Recognition of ribosomal protein uS11 by a nanobody

A protein surface that mixes aromatic and aliphatic groups with charges of both signs poses a double problem. A binder must cover the nonpolar parts closely while offering partners to the polar groups it takes away from water. Small ribosomal subunit protein uS11 from Prochlorococcus marinus presents such a surface, spread over strands, loops and helices, and the binder here is a nanobody of 123 residues.

Target sequence: MAKPTKKTGSKKTKRNVPNGVAHIQSTFNNTIVSIADTAGEVIAWSSAGASGFKGARKGTPFAAQTAAEAAARRALEQGMRQIEVLVRGPGSGRETAIRALQVAGLEITLIRDVTPLPHNGCRRPKRRRV

Starting nanobody: QVQLVESGGGLVQAGGSLRLSCAASGRGYRIVVMGWFRQAPGKERESVAAITLGRGSTHYADSVKGRFTISRDNSKNTVYLQMNSLKPEDTAVYYCAALARPRGNPGDLYEYWGQGTQVTVSS

Structure prediction before any mutation:
Amino acid sequence: MAKPTKKTGSKKTKRNVPNGVAHIQSTFNNTIVSIADTAGEVIAWSSAGASGFKGARKGTPFAAQTAAEAAARRALEQGMRQIEVLVRGPGSGRETAIRALQVAGLEITLIRDVTPLPHNGCRRPKRRRV
Amino acid sequence: QVQLVESGGGLVQAGGSLRLSCAASGRGYRIVVMGWFRQAPGKERESVAAITLGRGSTHYADSVKGRFTISRDNSKNTVYLQMNSLKPEDTAVYYCAALARPRGNPGDLYEYWGQGTQVTVSS
């Protein structure tokens, strides 16, 4: 027995965008999730604010989960299946947002923390002017 | 900071049309995507439509596809939502939202929201 196809007959312009990049920006007071195709164009986004959370609740893991679920659903509707995840910032919702993307049905192929950090252990060719 | 100001809401009969506008102002930021969300009383806020400011790609909620159109006037940092064939279930507060990067620190993303505009569709 085969499962029915999702949204049979209601499929909009399918982009055939199977691979993409999710950016999770988690701050003390908010989580923003954006999902882009391989050319860098954002095709879906959501946030704790977009999900209706207010004030301090926007910084919670639950708000981050809700934001990630909303963004993932929109990406899946456009045919996205596999993503790399770039996570940025110190907020408490980082791991929860990542798990929510996976639970929603996106296959995560890579997770990388891209929070800006000083060079460690390797001298840069460019150096400070003093 | 970016400020978003919505206009165009109101009362309309079922089957009618409204056009919402959202003007973005402020300095020091580059807007990446703008969109519309709505929230009816007792319901969760939902995405309605969005447009990217790079390639102009658009996305719509299933419930509004074929009836609503999002567009942008790049020269004015303004987006529009043309709402046709309105139904009573479209009644909600509509919010404009934007995702923007600060020009001095372009690695960060910030979101901004308008105050919302009421749309009421009578039967």

All structures and binding outcomes here are computed predictions, with no measurements behind them. Nanobody residues are numbered sequentially, not by an antibody scheme. Each candidate is made from and compared with the working design, the best so far, which is initially the starting nanobody.

The first candidate is G107A+E111I, both in the binder's CDR3 loop. Gly107 grazes target Gln25 and Arg88, while Glu111 hydrogen-bonds to target Asn30 and Ser47. When the pair is modeled, the complex is strongly destabilized. No reliable binding geometry emerges. Isoleucine cannot replace the glutamate's hydrogen bonds, a plausible cause, although the alanine may also constrain the loop.

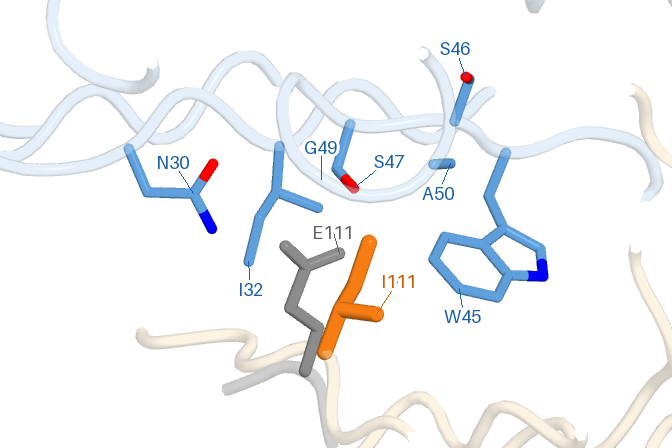
E111I overlaid on the earlier pose near target Asn30, Trp45 and Ser47, with the old side chain gray, the new one orange and target residues blue. Dashes in these pictures mark polar contacts in a single prediction; a bond that most other predictions lack is treated as absent in the text.

In R55Q+E111D, the same glutamate changes along with binder Arg55, a CDR2 residue that lies against target Glu41 and bonds to it through the backbone. With the working design as the baseline, the pair sharply lowers predicted affinity. The nanobody's placement is uncertain. Aspartate keeps the charge but is shorter, so reach may matter, as may the loss of arginine's charge beside an acid.

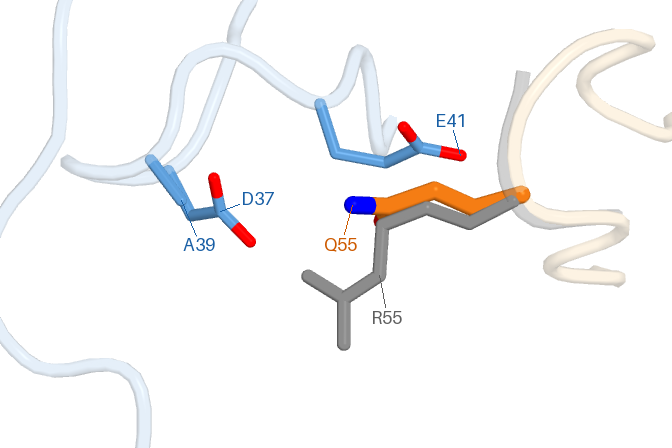
R55Q overlaid on the earlier pose, with target Asp37, Ala39 and Glu41.

L99F+E111Q alters binder Leu99, which rests against target Ile32 and Trp45, together with the hydrogen-bonding Glu111. Introduce these and the result is a steep decline in predicted binding. The new contacts cannot be assigned. Phenylalanine may fit the leucine's space poorly, and neutral glutamine may be a weaker hydrogen-bond acceptor than glutamate.

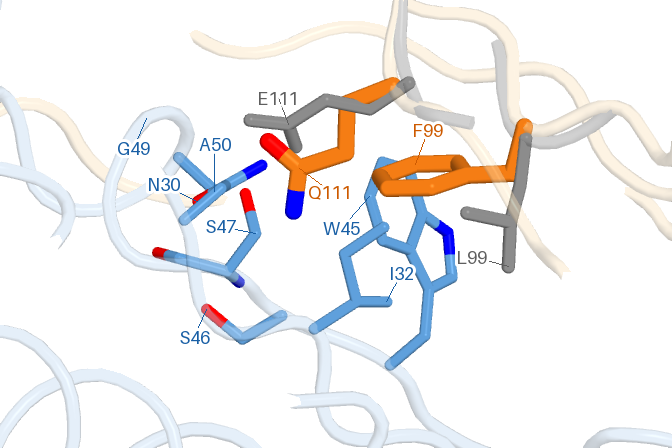
L99F+E111Q overlaid on the earlier pose, with target Asn30, Ile32, Trp45 and Ser47.

R55L+D108T replaces binder Arg55, beside target Glu41, and binder Asp108, which forms a salt bridge with target Arg88. When this candidate is modeled, the complex is destabilized. It has no dependable arrangement, and lost charge pairing at either position is a possible explanation.

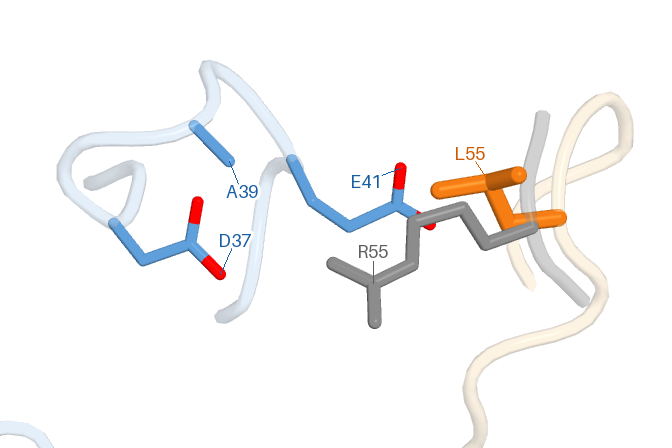
R55L overlaid on the earlier pose, with target Asp37 and Glu41.

L99V+L109N changes two binder leucines, the first touching target Ile32 and Trp45, the second bonding through its backbone to target Gln25. Relative to the working design, predicted affinity falls. The binding geometry is unresolved. Valine may be too short to cover the tryptophan, while asparagine could in principle keep the backbone bond.

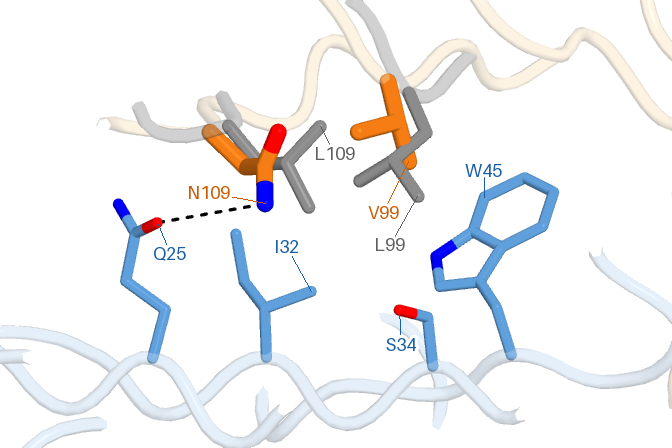
L99V+L109N with target Gln25, Ile32, Ser34 and Trp45.

R55M+A97I changes the binder's arginine at target Glu41 and its Ala97, which sits against target Trp45. Make these substitutions and predicted binding declines steeply. No trustworthy pose remains. Isoleucine may crowd the tryptophan where a methyl group fits, and methionine keeps much of arginine's length without its charge.

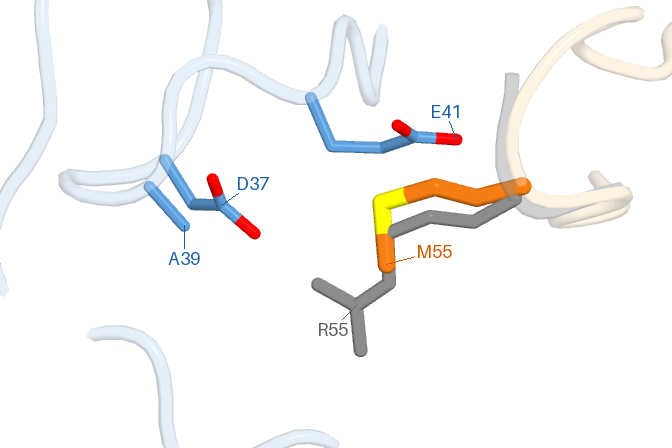
R55M overlaid on the earlier pose, with target Asp37, Ala39 and Glu41.

R55N+E111M neutralizes the binder side chain facing target Glu41 and the one bonding to target Asn30 and Ser47. In the model, the complex is greatly destabilized. Its contacts are uncertain, but methionine is a poor substitute for a hydrogen-bonding carboxylate, and asparagine cannot pair charges with an acid.

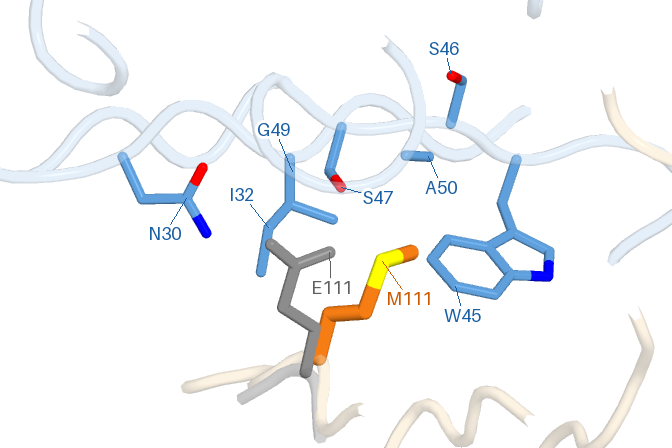
E111M overlaid on the earlier pose, with target Asn30, Trp45 and Ser47.

G56R+L99H replaces binder Gly56, at the fringe of target Glu41, and the leucine against target Ile32 and Trp45. Compared with the working design, predicted affinity is far lower. The nanobody finds no clear placement. Polar histidine may suit this nonpolar patch poorly, and CDR2 may need the glycine's flexibility.

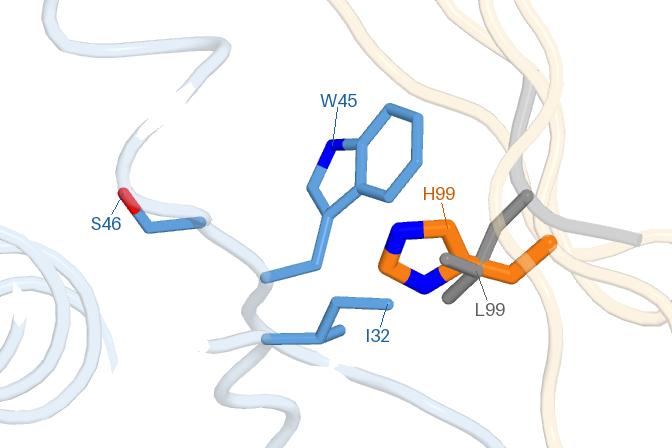
L99H with target Ile32, Trp45 and Ser46.

G54M+L99Y changes that same leucine along with binder Gly54, which only brushes target Glu41. Introduce both and a large decline in predicted binding follows. Without a settled geometry the reason is tentative, but tyrosine, like phenylalanine, may be the wrong shape for the leucine's place.

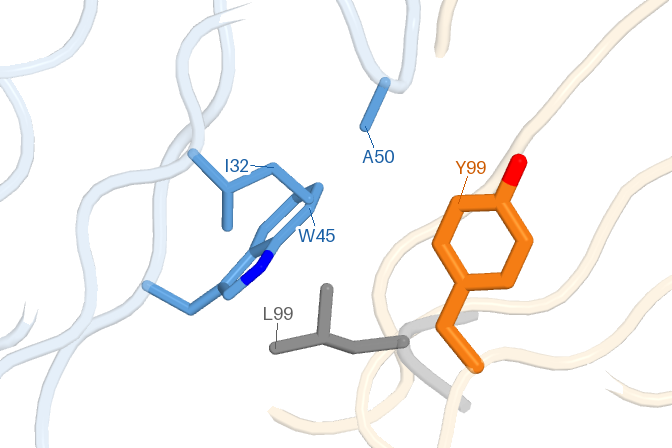
L99Y with target Ile32, Trp45 and Ala50.

L99H+L109Y puts rings in place of the binder leucines at target Trp45 and Gln25. When the pair is modeled, the complex is severely destabilized. No contacts can be read with confidence. The histidine is shared with an earlier weakened candidate, which casts suspicion on it without clearing the tyrosine.

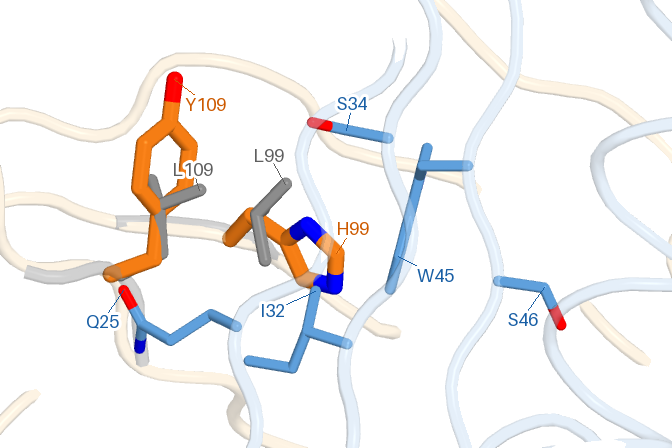
L99H+L109Y overlaid on the earlier pose, with target Gln25, Ile32 and Trp45.

T52S+S57Y lies within CDR2. Binder Thr52 touches and hydrogen-bonds to target Glu41, which binder Ser57 scarcely reaches. With the working design as the baseline, the pair raises predicted affinity. Ser52 keeps the threonine's interactions, while Tyr57 lies against target Arg15, Val17, Glu41 and Ile43 and hydrogen-bonds to target Asp37. Elsewhere, binder Val33 gains contact with target Val42, binder Glu111 bonds to target Trp45, and binder Leu99 leaves target Ile32. The tyrosine's broad ring and polar tip seem well matched to this mixed surface, though its effect is not isolated. Both substitutions enter the working design.

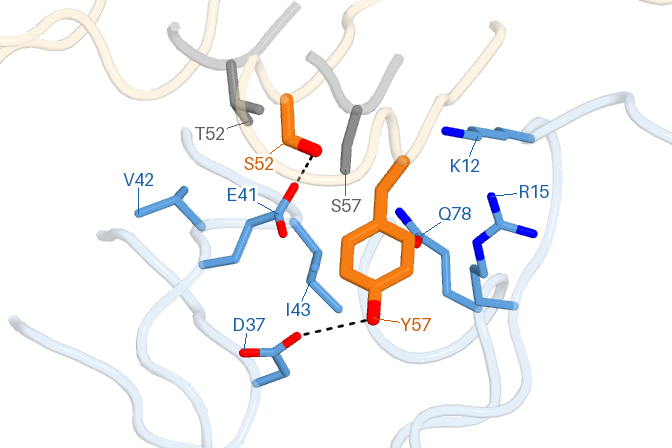
T52S+S57Y with target Arg15, Asp37, Glu41 and Ile43.

G35D+D108A adds a carboxylate in CDR1 and removes one from CDR3. Binder Gly35 has only marginal contact with target Trp45, and binder Asp108 holds the salt bridge to target Arg88. Introduce the pair and predicted binding improves. Asp35 rests against Trp45, hydrogen-bonds to it and forms a salt bridge with target Arg74. Ala108 merely skims target Gln25 and Arg88, but binder Asn105 now bonds to that arginine. Binder Glu111 trades its hydrogen bond to Trp45 for packing. The new acid probably gains more than the old one gives up, and both substitutions are carried forward.

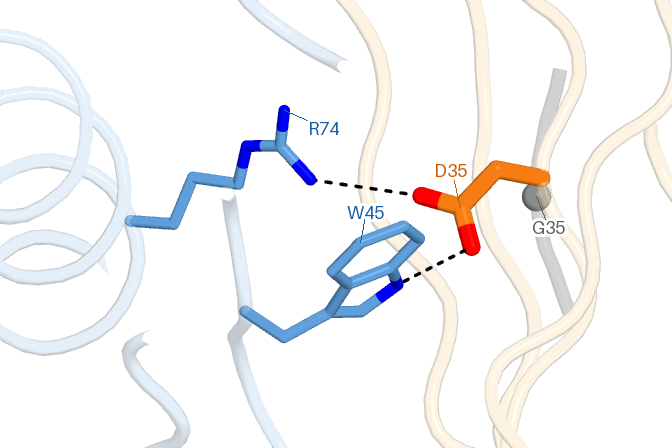
G35D with target Trp45 and Arg74.

G54D+H59R changes binder Gly54, near target Glu41, and binder His59, which now lies against target Arg74 and hydrogen-bonds to target Glu77. When these are modeled, the complex is destabilized. Asp54 finds no lasting partner. Arg59 touches target Arg74 and Gln78, bringing positive charges together, and binder Asp35 loses its salt bridge. Repulsion and the broken ion pair are the likely costs.

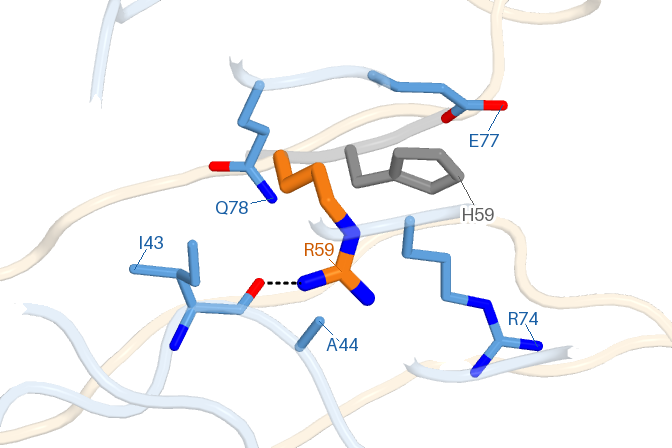
H59R with target Arg74, Glu77 and Gln78.

G54N+L109T replaces the same glycine and binder Leu109, whose backbone bonds to target Gln25. Against the working design, predicted affinity drops sharply. The nanobody shifts: Thr109 loses the bond and only grazes target Gly52, Asn54 makes no persistent contact, and binder Val33 leaves target Val42. A backbone bond may thus depend on side chains that shape the loops, though either substitution could cause the shift.

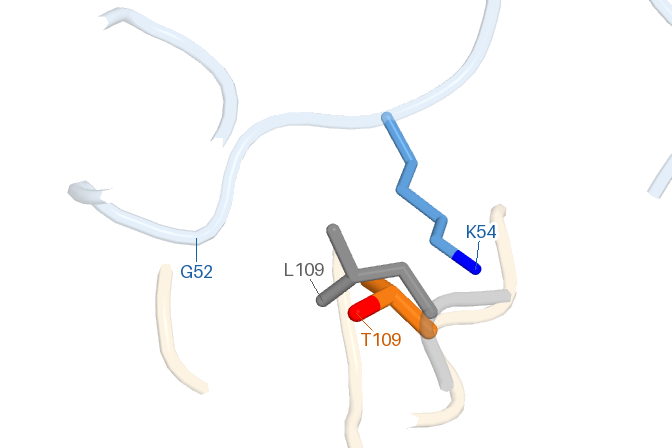
L109T with target Gly52 and Lys54, the earlier binder overlaid on the new pose.

V33P+D35L alters CDR1, where Val33 touches target Val42 and Trp45, and Asp35 links target Trp45 and Arg74. Introduce them and the prediction is a large decline in binding. Pro33 keeps the valine's contacts, Leu35 still touches Trp45, and binder Tyr57 regains a bond to target Asp37, but the aspartate's hydrogen bond and salt bridge are gone. Nonpolar contact apparently cannot replace them, although proline may also strain the backbone.

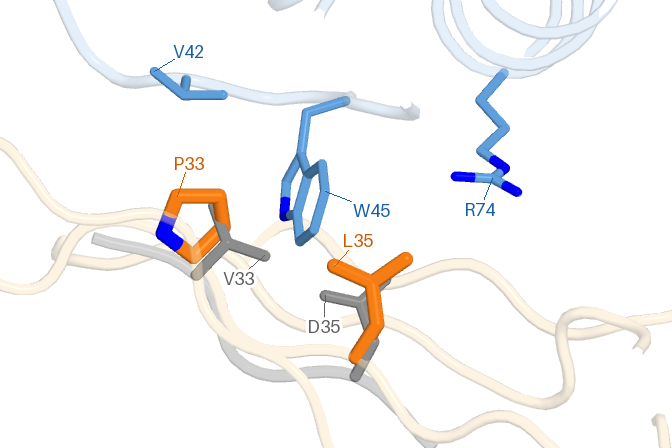
V33P+D35L with target Val42, Trp45 and Arg74.

L99W+L109F enlarges binder Leu99, against target Trp45, and binder Leu109, bonded to target Gln25. Once modeled, the complex is strongly destabilized. It has no well-defined geometry. Crowding is plausible, and since candidates with smaller residues here also lose ground, the leucines' shape may matter more than size alone.

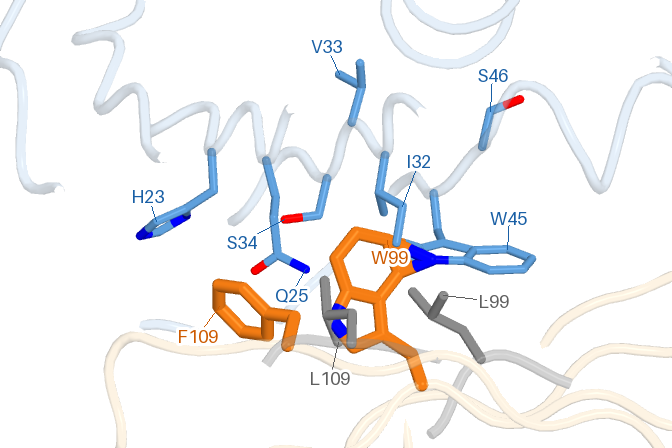
L99W+L109F with target His23, Gln25, Ile32 and Trp45.

D35G+Y57T removes the binder's acid at target Trp45 and Arg74 and its tyrosine, which in the working design hydrogen-bonds to target Arg15 and lies against it, Glu41 and Ile43. From that baseline, predicted affinity falls a long way. Gly35 has no stable contact and Thr57 hardly reaches Glu41. Binder His59 swaps its hydrogen bond from target Glu77 to Arg74, and binder Glu111 loses its packing against Trp45. The result supports the value of the aspartate and tyrosine without separating their shares.

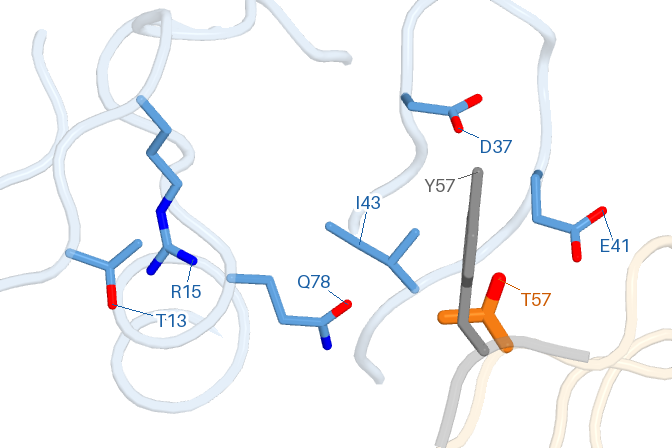
Y57T with target Arg15, Asp37, Glu41 and Ile43.

G54V+T58V places valines at binder Gly54, on the edge of target Glu41, and binder Thr58, which has no consistent target contact. Introduce these and predicted binding declines greatly. No reliable pose is found, and the old contacts do not explain the loss. Every candidate that replaces Gly54 fares worse, so the loop may need a conformation that glycine adopts most easily.

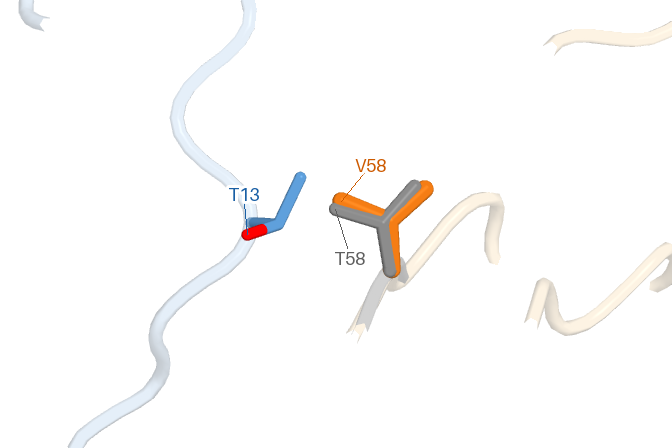
T58V overlaid on the earlier pose, with target Thr13.

The best design overall carries G35D+T52S+S57Y+D108A. It is predicted to bind far better than the starting nanobody, and its interface is modeled with confidence.

Final nanobody: QVQLVESGGGLVQAGGSLRLSCAASGRGYRIVVMDWFRQAPGKERESVAAISLGRGYTHYADSVKGRFTISRDNSKNTVYLQMNSLKPEDTAVYYCAALARPRGNPGALYEYWGQGTQVTVSS

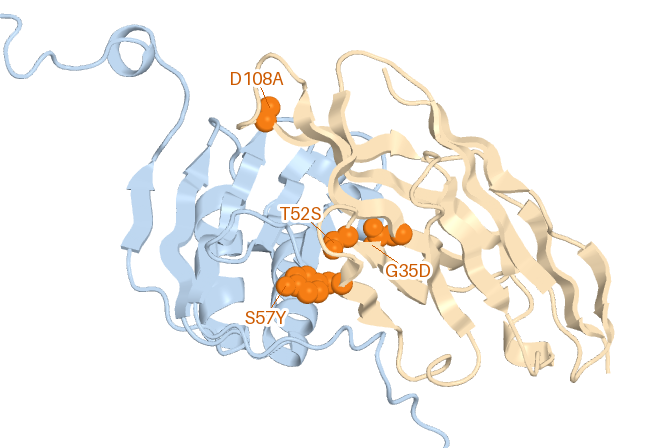
The final complex, with the target pale blue, the binder pale orange and the side chains of G35D+T52S+S57Y+D108A as orange spheres.

The predictions favor a binder that surrounds target Trp45 with both nonpolar and polar groups. Binder Val33 and Leu99 supply aliphatic contact, an aspartate at 35 joins the indole to target Arg74, and a glutamate at 111 lies against the ring while reaching target Asn30 and Ser47. Framework Phe37 and Trp113 cover target Ala50.

In CDR2 they favor a small hydroxyl residue at 52 for target Glu41, an arginine at 55 that pairs with target Asp37 and Glu41 despite the nearby target Arg15, and a tyrosine at 57 spanning target Arg15, Glu41 and Ile43. A histidine at 59 suits target Arg74 and Glu77, and the binder's own Ser47 also bonds to Arg74. Target Arg88 can be met by hydrogen bonds from binder Asn105 and the Gly107 backbone, without an acid at 108, while the backbone of binder Leu109 holds target Gln25.

Because the substitutions come in pairs, the cautions are inferences. The predictions disfavor a positive charge beside target Arg74, loss of the acid at binder position 35, replacement of Arg55 or Glu111 even by similar residues, added bulk at 97, rings or shorter side chains at 99 and 109, and a side chain in place of Gly54.